# Redesigning a minibinder against a Eubacteriales transporter, one trial at a time

The target is a transporter from Eubacteriales; the sequence shown may be only one domain of it.

Target sequence: MFFYNNQLPPGPPPSYIPKKSKGPELKAIDPGAIRFCRYKFTYIWLENGRSFWVWLIFVGRNSIAGYKWIRGRWRFWGTDIRNIDSFYC

Starting minibinder sequence: SPEQEELYQHQFEFFVRYAQSLVKKKGINLTPEQLEKKFRAFLERLKRQGKNLDVDEFMELFIKELEKQQ

Folding the sequences together gives this model.
Amino acid sequence: MFFYNNQLPPGPPPSYIPKKSKGPELKAIDPGAIRFCRYKFTYIWLENGRSFWVWLIFVGRNSIAGYKWIRGRWRFWGTDIRNIDSFYC
Amino acid sequence: SPEQEELYQHQFEFFVRYAQSLVKKKGINLTPEQLEKKFRAFLERLKRQGKNLDVDEFMELFIKELEKQQ
């Protein structure tokens, strides 16, 4: 339907939590690198201290969107890219 | 289903806001309400055509269509 049926995650997210990157230079060297996480499970650390797995489907100029696994369900999620502290995929 | 409608509504709201931001940056002369109406019409047209586009393709075509109308 409205592009979400072809873009749902293939299954639940990984059960582990990755180590947070300690290299802020990664953002400085390649600030748009999150676009390569599209259609991958991606662990997000927000500037507000929250962190979680998502399945990314969209990386725009000022925002990202995808699905977050919550209590056995995929829930649509999106945020302003300025809210992202770091990511792992 | 109610779950599918809720997911659809959240997606719709998110991408309409994103399109409103793009339209503003590009200087396209539309109110937010006019933009939302055009967004719905374009989406419904693609649904009637049986087209299933990814988000990037949808946004690119929609913005190009708005630019043609300027």

Every structure and every effect described here was computed by modelling and scoring the interface; nothing was measured at the bench.

## 1. H10I

This mutation is predicted to be harmless, but it brings no gain, so the working design keeps His10. The residue sits on the binder's helix 1, where His10 lies against the target's Phe76. Ile10 rests on the same aromatic ring. The contact probably needs little more than some nonpolar surface, which either side chain can offer.

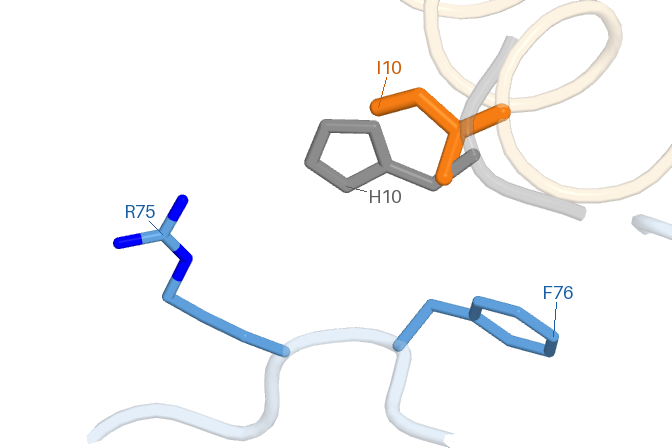
Close-up of H10I, with the old side chain in gray, the new one in orange and the target's Arg75 and Phe76 in blue. Only one of the repeated predictions is pictured each time, with dashes for its possible hydrogen bonds; the text counts only contacts that most of the models share.

## 2. Y18R

Predicted affinity is lower with Arg18, and the working design stays as it was. In helix 1, the binder's Tyr18 packs against the target's Phe58, Gly60 and Asn62, and its side chain hydrogen-bonds to the backbone of Arg61. The model finds no reliable placement for the arginine variant. A likely reason is charge: the mutation puts a positive side chain close to the target's own Arg61.

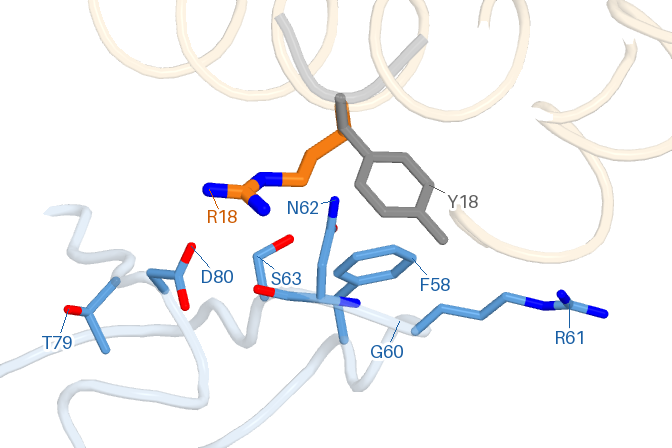
Close-up of Y18R, the variant laid onto the earlier design's pose, with the target's Phe58, Gly60, Arg61, Asn62, Ser63, Thr79 and Asp80.

## 3. F14N

F14N is predicted to be harmful and is dropped. Phe14, also on helix 1, packs against the target's Phe58, Ala65, Phe76 and Gly78. With Asn14 the modelled complex is no longer placed with confidence. Asparagine is smaller and polar, so it is presumably a poor substitute for an aromatic ring on such a nonpolar surface.

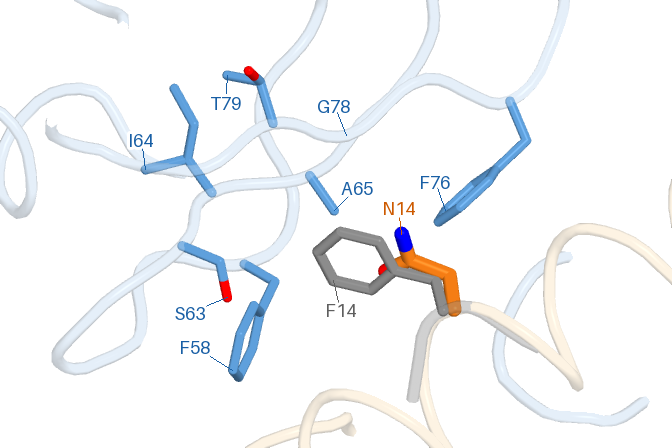
Close-up of F14N, the variant laid onto the earlier design's pose, with the target's Phe58, Ser63, Ile64, Ala65, Phe76, Gly78 and Thr79.

## 4. E3Q, F12N and V55I

Together these three mutations score level with the working design, which is kept unchanged. On helix 1, Gln3 loses the salt bridge that Glu3 makes with the target's Arg73, while residue 12 goes from grazing Phe2 to no lasting contact. On helix 3, Val55 touches the target's Phe3 and Phe58; Ile55 touches Phe2, Tyr4 and Phe58. Tyr18 also loses its hydrogen bond to the backbone of Arg61. Gains and losses may offset each other, but the trial cannot separate them.

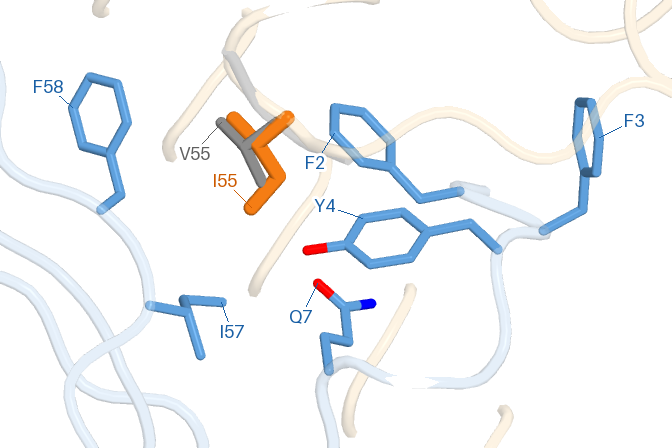
Close-up of V55I, with the target's Phe2, Phe3, Tyr4, Gln7, Ile57 and Phe58.

## 5. L7K, F14Q and D54N

This trio underperforms the working design in silico and is not carried forward. Leu7, on helix 1, packs against the target's Tyr67, Arg75 and Phe76, and Phe14 fills its usual place among Phe58, Ala65, Phe76 and Gly78. Asp54, in the loop before helix 3, only brushes Gln7 and Tyr39. The variant has no dependable modelled pose. Two nonpolar contacts become polar or charged at once, which plausibly hurts, though the share of each mutation is unknown.

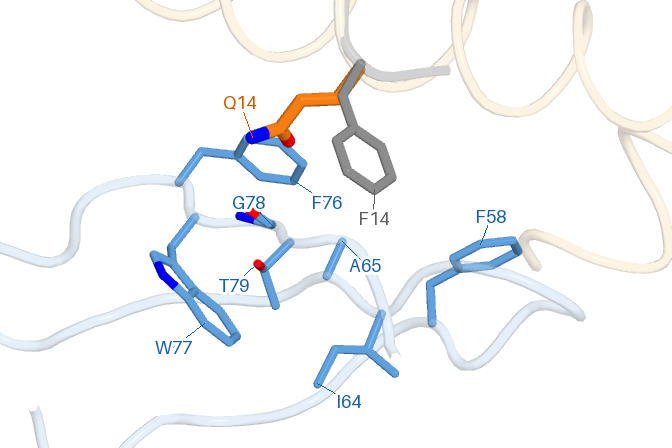
Close-up of F14Q, the variant laid onto the earlier design's pose, with the target's Phe58, Ile64, Ala65, Phe76, Trp77, Gly78 and Thr79.

## 6. Y18E

Glutamate at position 18 leaves predicted affinity about where it was, and the working design retains Tyr18. Glu18 gives up the contacts with the target's Gly60 and Asn62 and the hydrogen bond to the backbone of Arg61. It keeps Phe58 and gains a hydrogen bond to Ser63. Unlike arginine, it brings a negative charge near Arg61, which may be why this site accepts it.

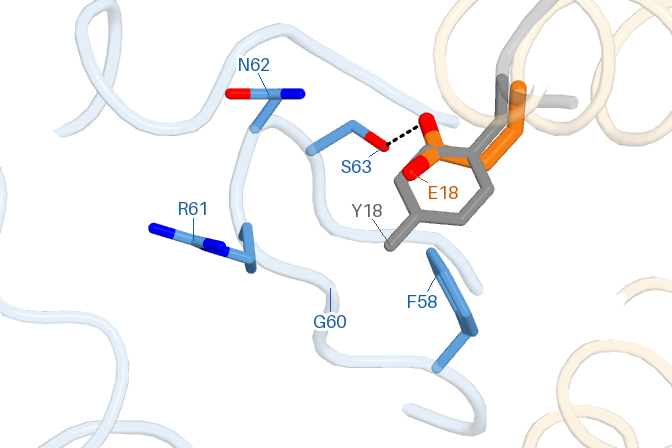
Close-up of Y18E, with the target's Phe58, Gly60, Arg61, Asn62 and Ser63.

## 7. Y8F, Q11E and F15E

Predicted affinity decreases with this set, so none of it is kept. All three residues are on helix 1. Tyr8 packs on the target's Phe2; Gln11 packs on Phe2 and Phe76 and hydrogen-bonds to Tyr67; Phe15 packs on Phe3, Phe58 and Phe76. The model cannot settle the variant on the target. Two added negative charges facing aromatic residues are a plausible cause, but the mutations were not tested apart.

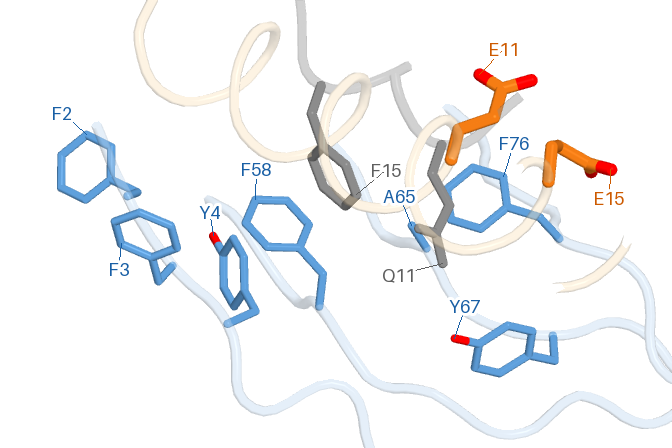
Close-up of Q11E and F15E, with the target's Phe2, Phe3, Tyr4, Phe58, Ala65, Tyr67 and Phe76.

## 8. L53F

L53F makes no real difference to the prediction, and Leu53 remains. This loop residue only skims the target's Phe3 and Gln7, and the larger Phe53 does no more. Next to it, the binder's Asp54 gains a salt bridge with the target's Arg38, yet the score does not rise. A side chain at the margin of the interface probably has little influence.

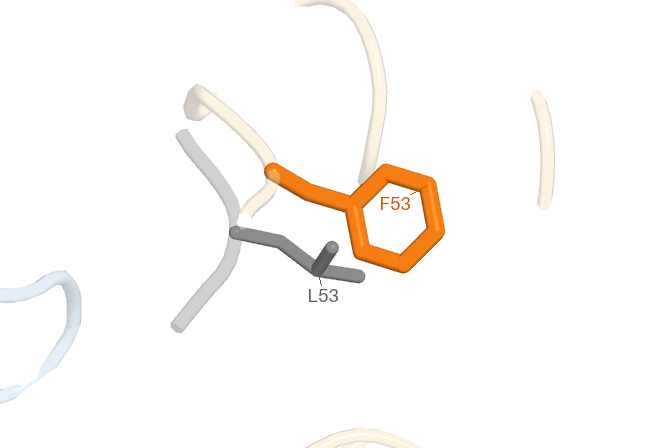
Close-up of L53F; no target residue is close enough to be drawn.

## 9. F14L

Leu14 scores below Phe14, and the mutation is rejected. Leucine is nonpolar too, but the contacts with the target's Phe58, Ala65, Phe76 and Gly78 are no longer modelled with confidence. Greasiness alone therefore seems insufficient here; the size and aromatic character of phenylalanine appear to matter.

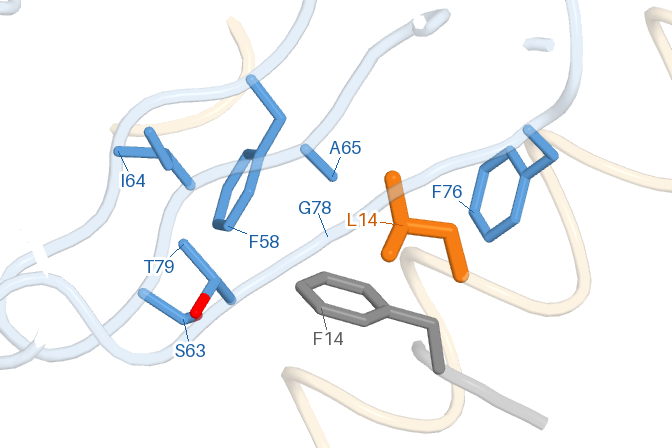
Close-up of F14L, with the target's Phe58, Ser63, Ile64, Ala65, Phe76, Gly78 and Thr79.

## 10. F14K

Lysine at the same position is also predicted to be harmful, and Phe14 stays. The variant again lacks a trustworthy pose. Lysine is long enough to reach, but its charge is probably unwelcome where phenylalanine meets Phe58, Ala65 and Phe76 of the target.

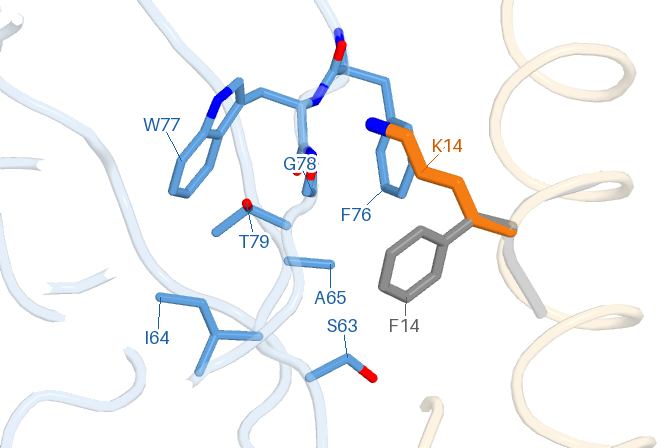
Close-up of F14K, the variant laid onto the earlier design's pose, with the target's Ser63, Ile64, Ala65, Phe76, Trp77, Gly78 and Thr79.

## 11. K47G

Removing the side chain of Lys47 is predicted to be harmless, with no advantage to carry forward. On helix 2, Lys47 packs on the target's Met1, which Gly47 scarcely reaches. Elsewhere, the binder's Leu43 picks up Met1 and Asp54 forms a salt bridge with Arg38, while Tyr18 loses Gly60. The lysine contact is probably peripheral and easily replaced.

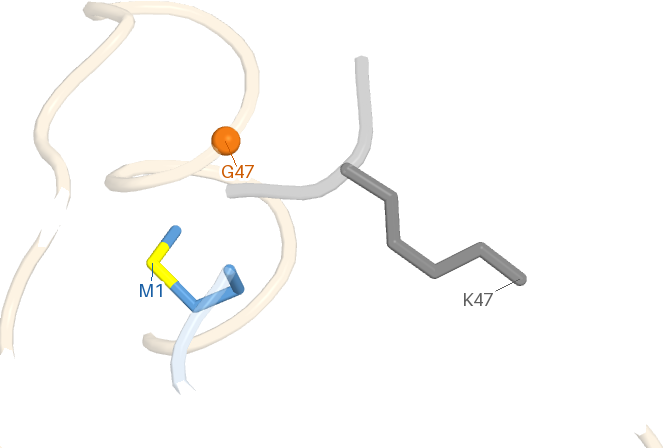
Close-up of K47G, with the target's Met1.

## 12. L7V, F14Y and L53P

The working design outperforms this combination in silico and is left alone. Val7 is a smaller nonpolar residue in the spot where Leu7 meets the target's Tyr67, Arg75 and Phe76. Tyr14 keeps an aromatic ring but adds a hydroxyl, and Pro53 alters a loop residue with only slight target contact. The modelled pose is unreliable, and the contacts do not show which change is responsible.

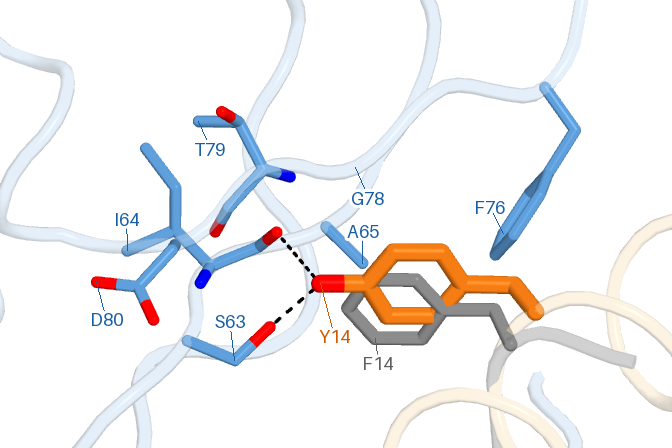
Close-up of F14Y, with the target's Ser63, Ile64, Ala65, Phe76, Gly78, Thr79 and Asp80.

## 13. L22Q

Here predicted affinity is much higher, and Gln22 enters the working design. Near the end of helix 1, Leu22 has no lasting contact with the target; Gln22 just grazes Arg61 and Asn62. On helix 3, Val55 gains contact with Ile57, and Asp56 with Arg38 and Phe58. A polar side chain plausibly suits these polar neighbors better than leucine, but such modest contacts do not account for so large a gain.

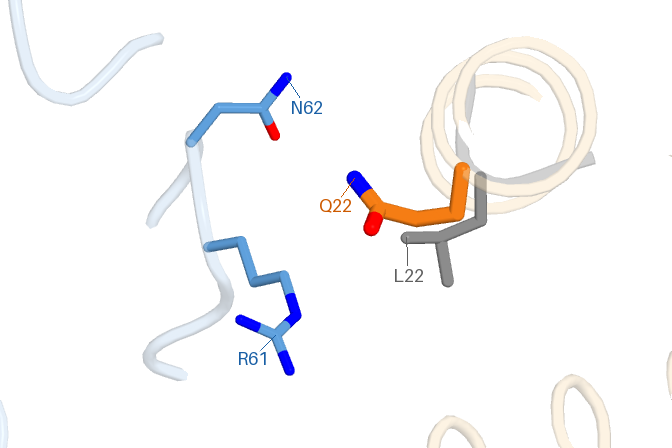
Close-up of L22Q, with the target's Arg61 and Asn62.

## 14. F14L

Retested beside Gln22, F14L makes predicted affinity far lower, and Phe14 is retained. In this background Phe14 touches the target's Ser63 as well as Phe58, Ala65, Phe76 and Gly78. Leu14 again leaves the model without a confident placement. The likely explanation is unchanged: leucine lacks the aromatic ring that this pocket favors.

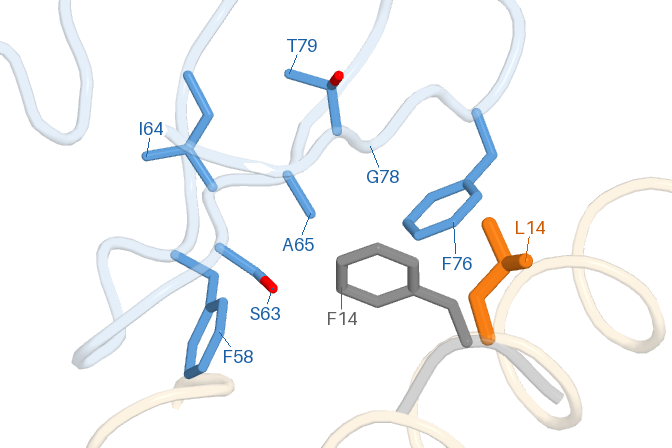
Close-up of F14L, the variant laid onto the earlier design's pose, with the target's Phe58, Ser63, Ile64, Ala65, Phe76, Gly78 and Thr79.

## 15. Q22E, F39Y and L43V

This set scores below the working design and is discarded. Glu22 forms a salt bridge with the target's Arg61, while on helix 2 both Tyr39 and Val43 contact Phe3 where their predecessors contacted Phe2. Gln11 gains a hydrogen bond to Tyr4, but Ser21 loses one to Asn62 and Phe12 loses Phe2. The contacts do not clearly explain the drop, and they show that an added salt bridge does not guarantee a better score.

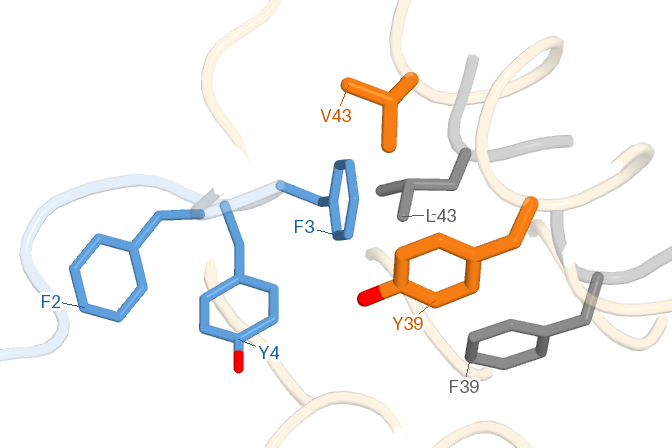
Close-up of F39Y and L43V, with the target's Phe2, Phe3 and Tyr4.

## 16. L43Y

Tyr43 neither raises nor lowers predicted affinity appreciably, so Leu43 stays. Leucine packs on the target's Phe2; tyrosine packs on Tyr4 instead, and its side chain hydrogen-bonds to the backbone of Phe2. Nearby, Gln22 gains a hydrogen bond to Asn62 as Ser21 loses its own. One kind of contact seems to be traded for another.

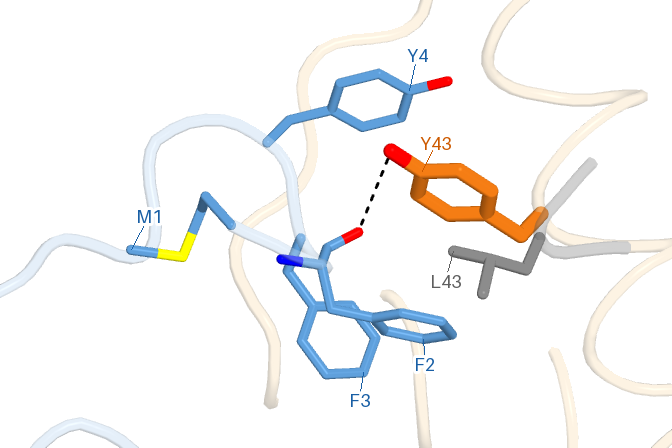
Close-up of L43Y, with the target's Met1, Phe2, Phe3 and Tyr4.

## 17. D56Q

D56Q is predicted to be helpful and joins Gln22 in the working design. On helix 3, Asp56 packs on the target's Arg38 and Phe58, forms a salt bridge with Arg38 and hydrogen-bonds to the backbone of Val59. Gln56 gives up the salt bridge but keeps the rest and adds packing on Val59. A neutral polar side chain may simply be easier to place against Phe58 and Val59 than a charged one.

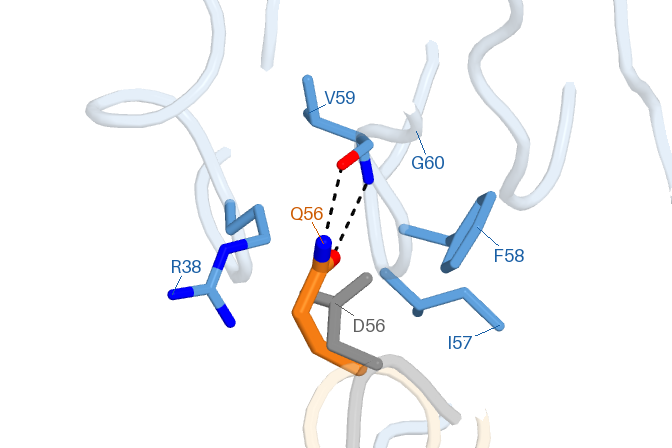
Close-up of D56Q, with the target's Arg38, Ile57, Phe58, Val59 and Gly60.

## 18. Q11F, F15L and L43I

This trio outperforms the working design in silico, and all three mutations are adopted. Gln11 packs on the target's Tyr67 and Phe76 and hydrogen-bonds to Tyr67; Phe11 trades that for packing on Ile57, Phe58, Ala65 and Phe76. Leu15 touches Phe3 and Phe58, where Phe15 touched Phe58 and Phe76. Ile43 stays on Phe2. More nonpolar contact at position 11 is a plausible contributor, but the gain belongs to the set.

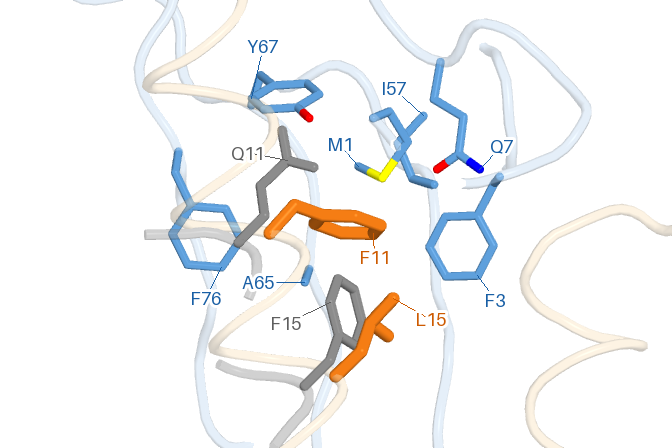
Close-up of Q11F and F15L, with the target's Met1, Phe3, Gln7, Ile57, Ala65, Tyr67 and Phe76.

## The best design

The best design is the one from the last trial, carrying Q11F, F15L, L22Q, L43I and D56Q. Its predicted affinity is far higher than that of the starting design.

Final minibinder sequence: SPEQEELYQHFFEFLVRYAQSQVKKKGINLTPEQLEKKFRAFIERLKRQGKNLDVQEFMELFIKELEKQQ

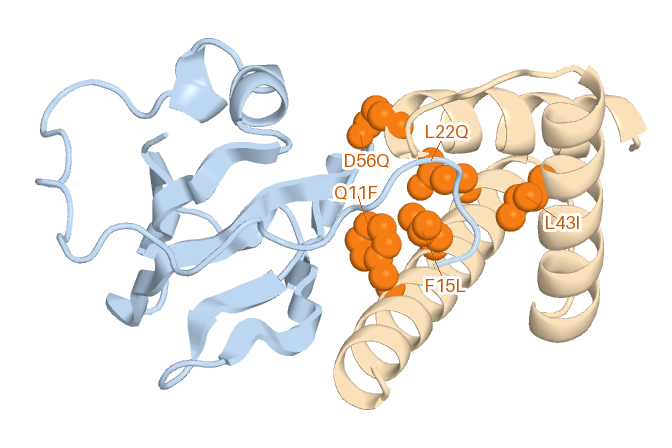
The whole final complex, with the target in pale blue, the binder in pale orange and the side chains that differ from the start as orange spheres.

## What this target wants from a binder

The predictions favor a nonpolar face on helix 1, set against the target's Phe58, Ala65 and Phe76. Phe14 is its clearest requirement: asparagine, leucine and lysine each score lower alone, and glutamine and tyrosine appear only in losing combinations. Leu7 is best left nonpolar, although its replacements were always tested alongside a change at Phe14. Phe11 and Leu15 belong to a winning set, while glutamate at both positions belongs to a losing one.

Around the target's Arg61, polarity and charge matter. Position 18 accepts tyrosine or glutamate but not arginine, and position 22 strongly favors glutamine over leucine. Glutamate at 22 remains unresolved, since it was tried only in a losing set. At position 56, neutral glutamine is preferred to aspartate despite the lost salt bridge.

On helix 2, position 43 should offer contact to the target's Phe2 and its neighbors; leucine and tyrosine score alike, and isoleucine is part of the best design. Positions 10, 47 and 53 tolerate the single changes tried, so they are poor places to look for large gains. Above all, the predictions advise against disturbing Phe14, putting positive charge at position 18, or counting a new salt bridge as an improvement in itself.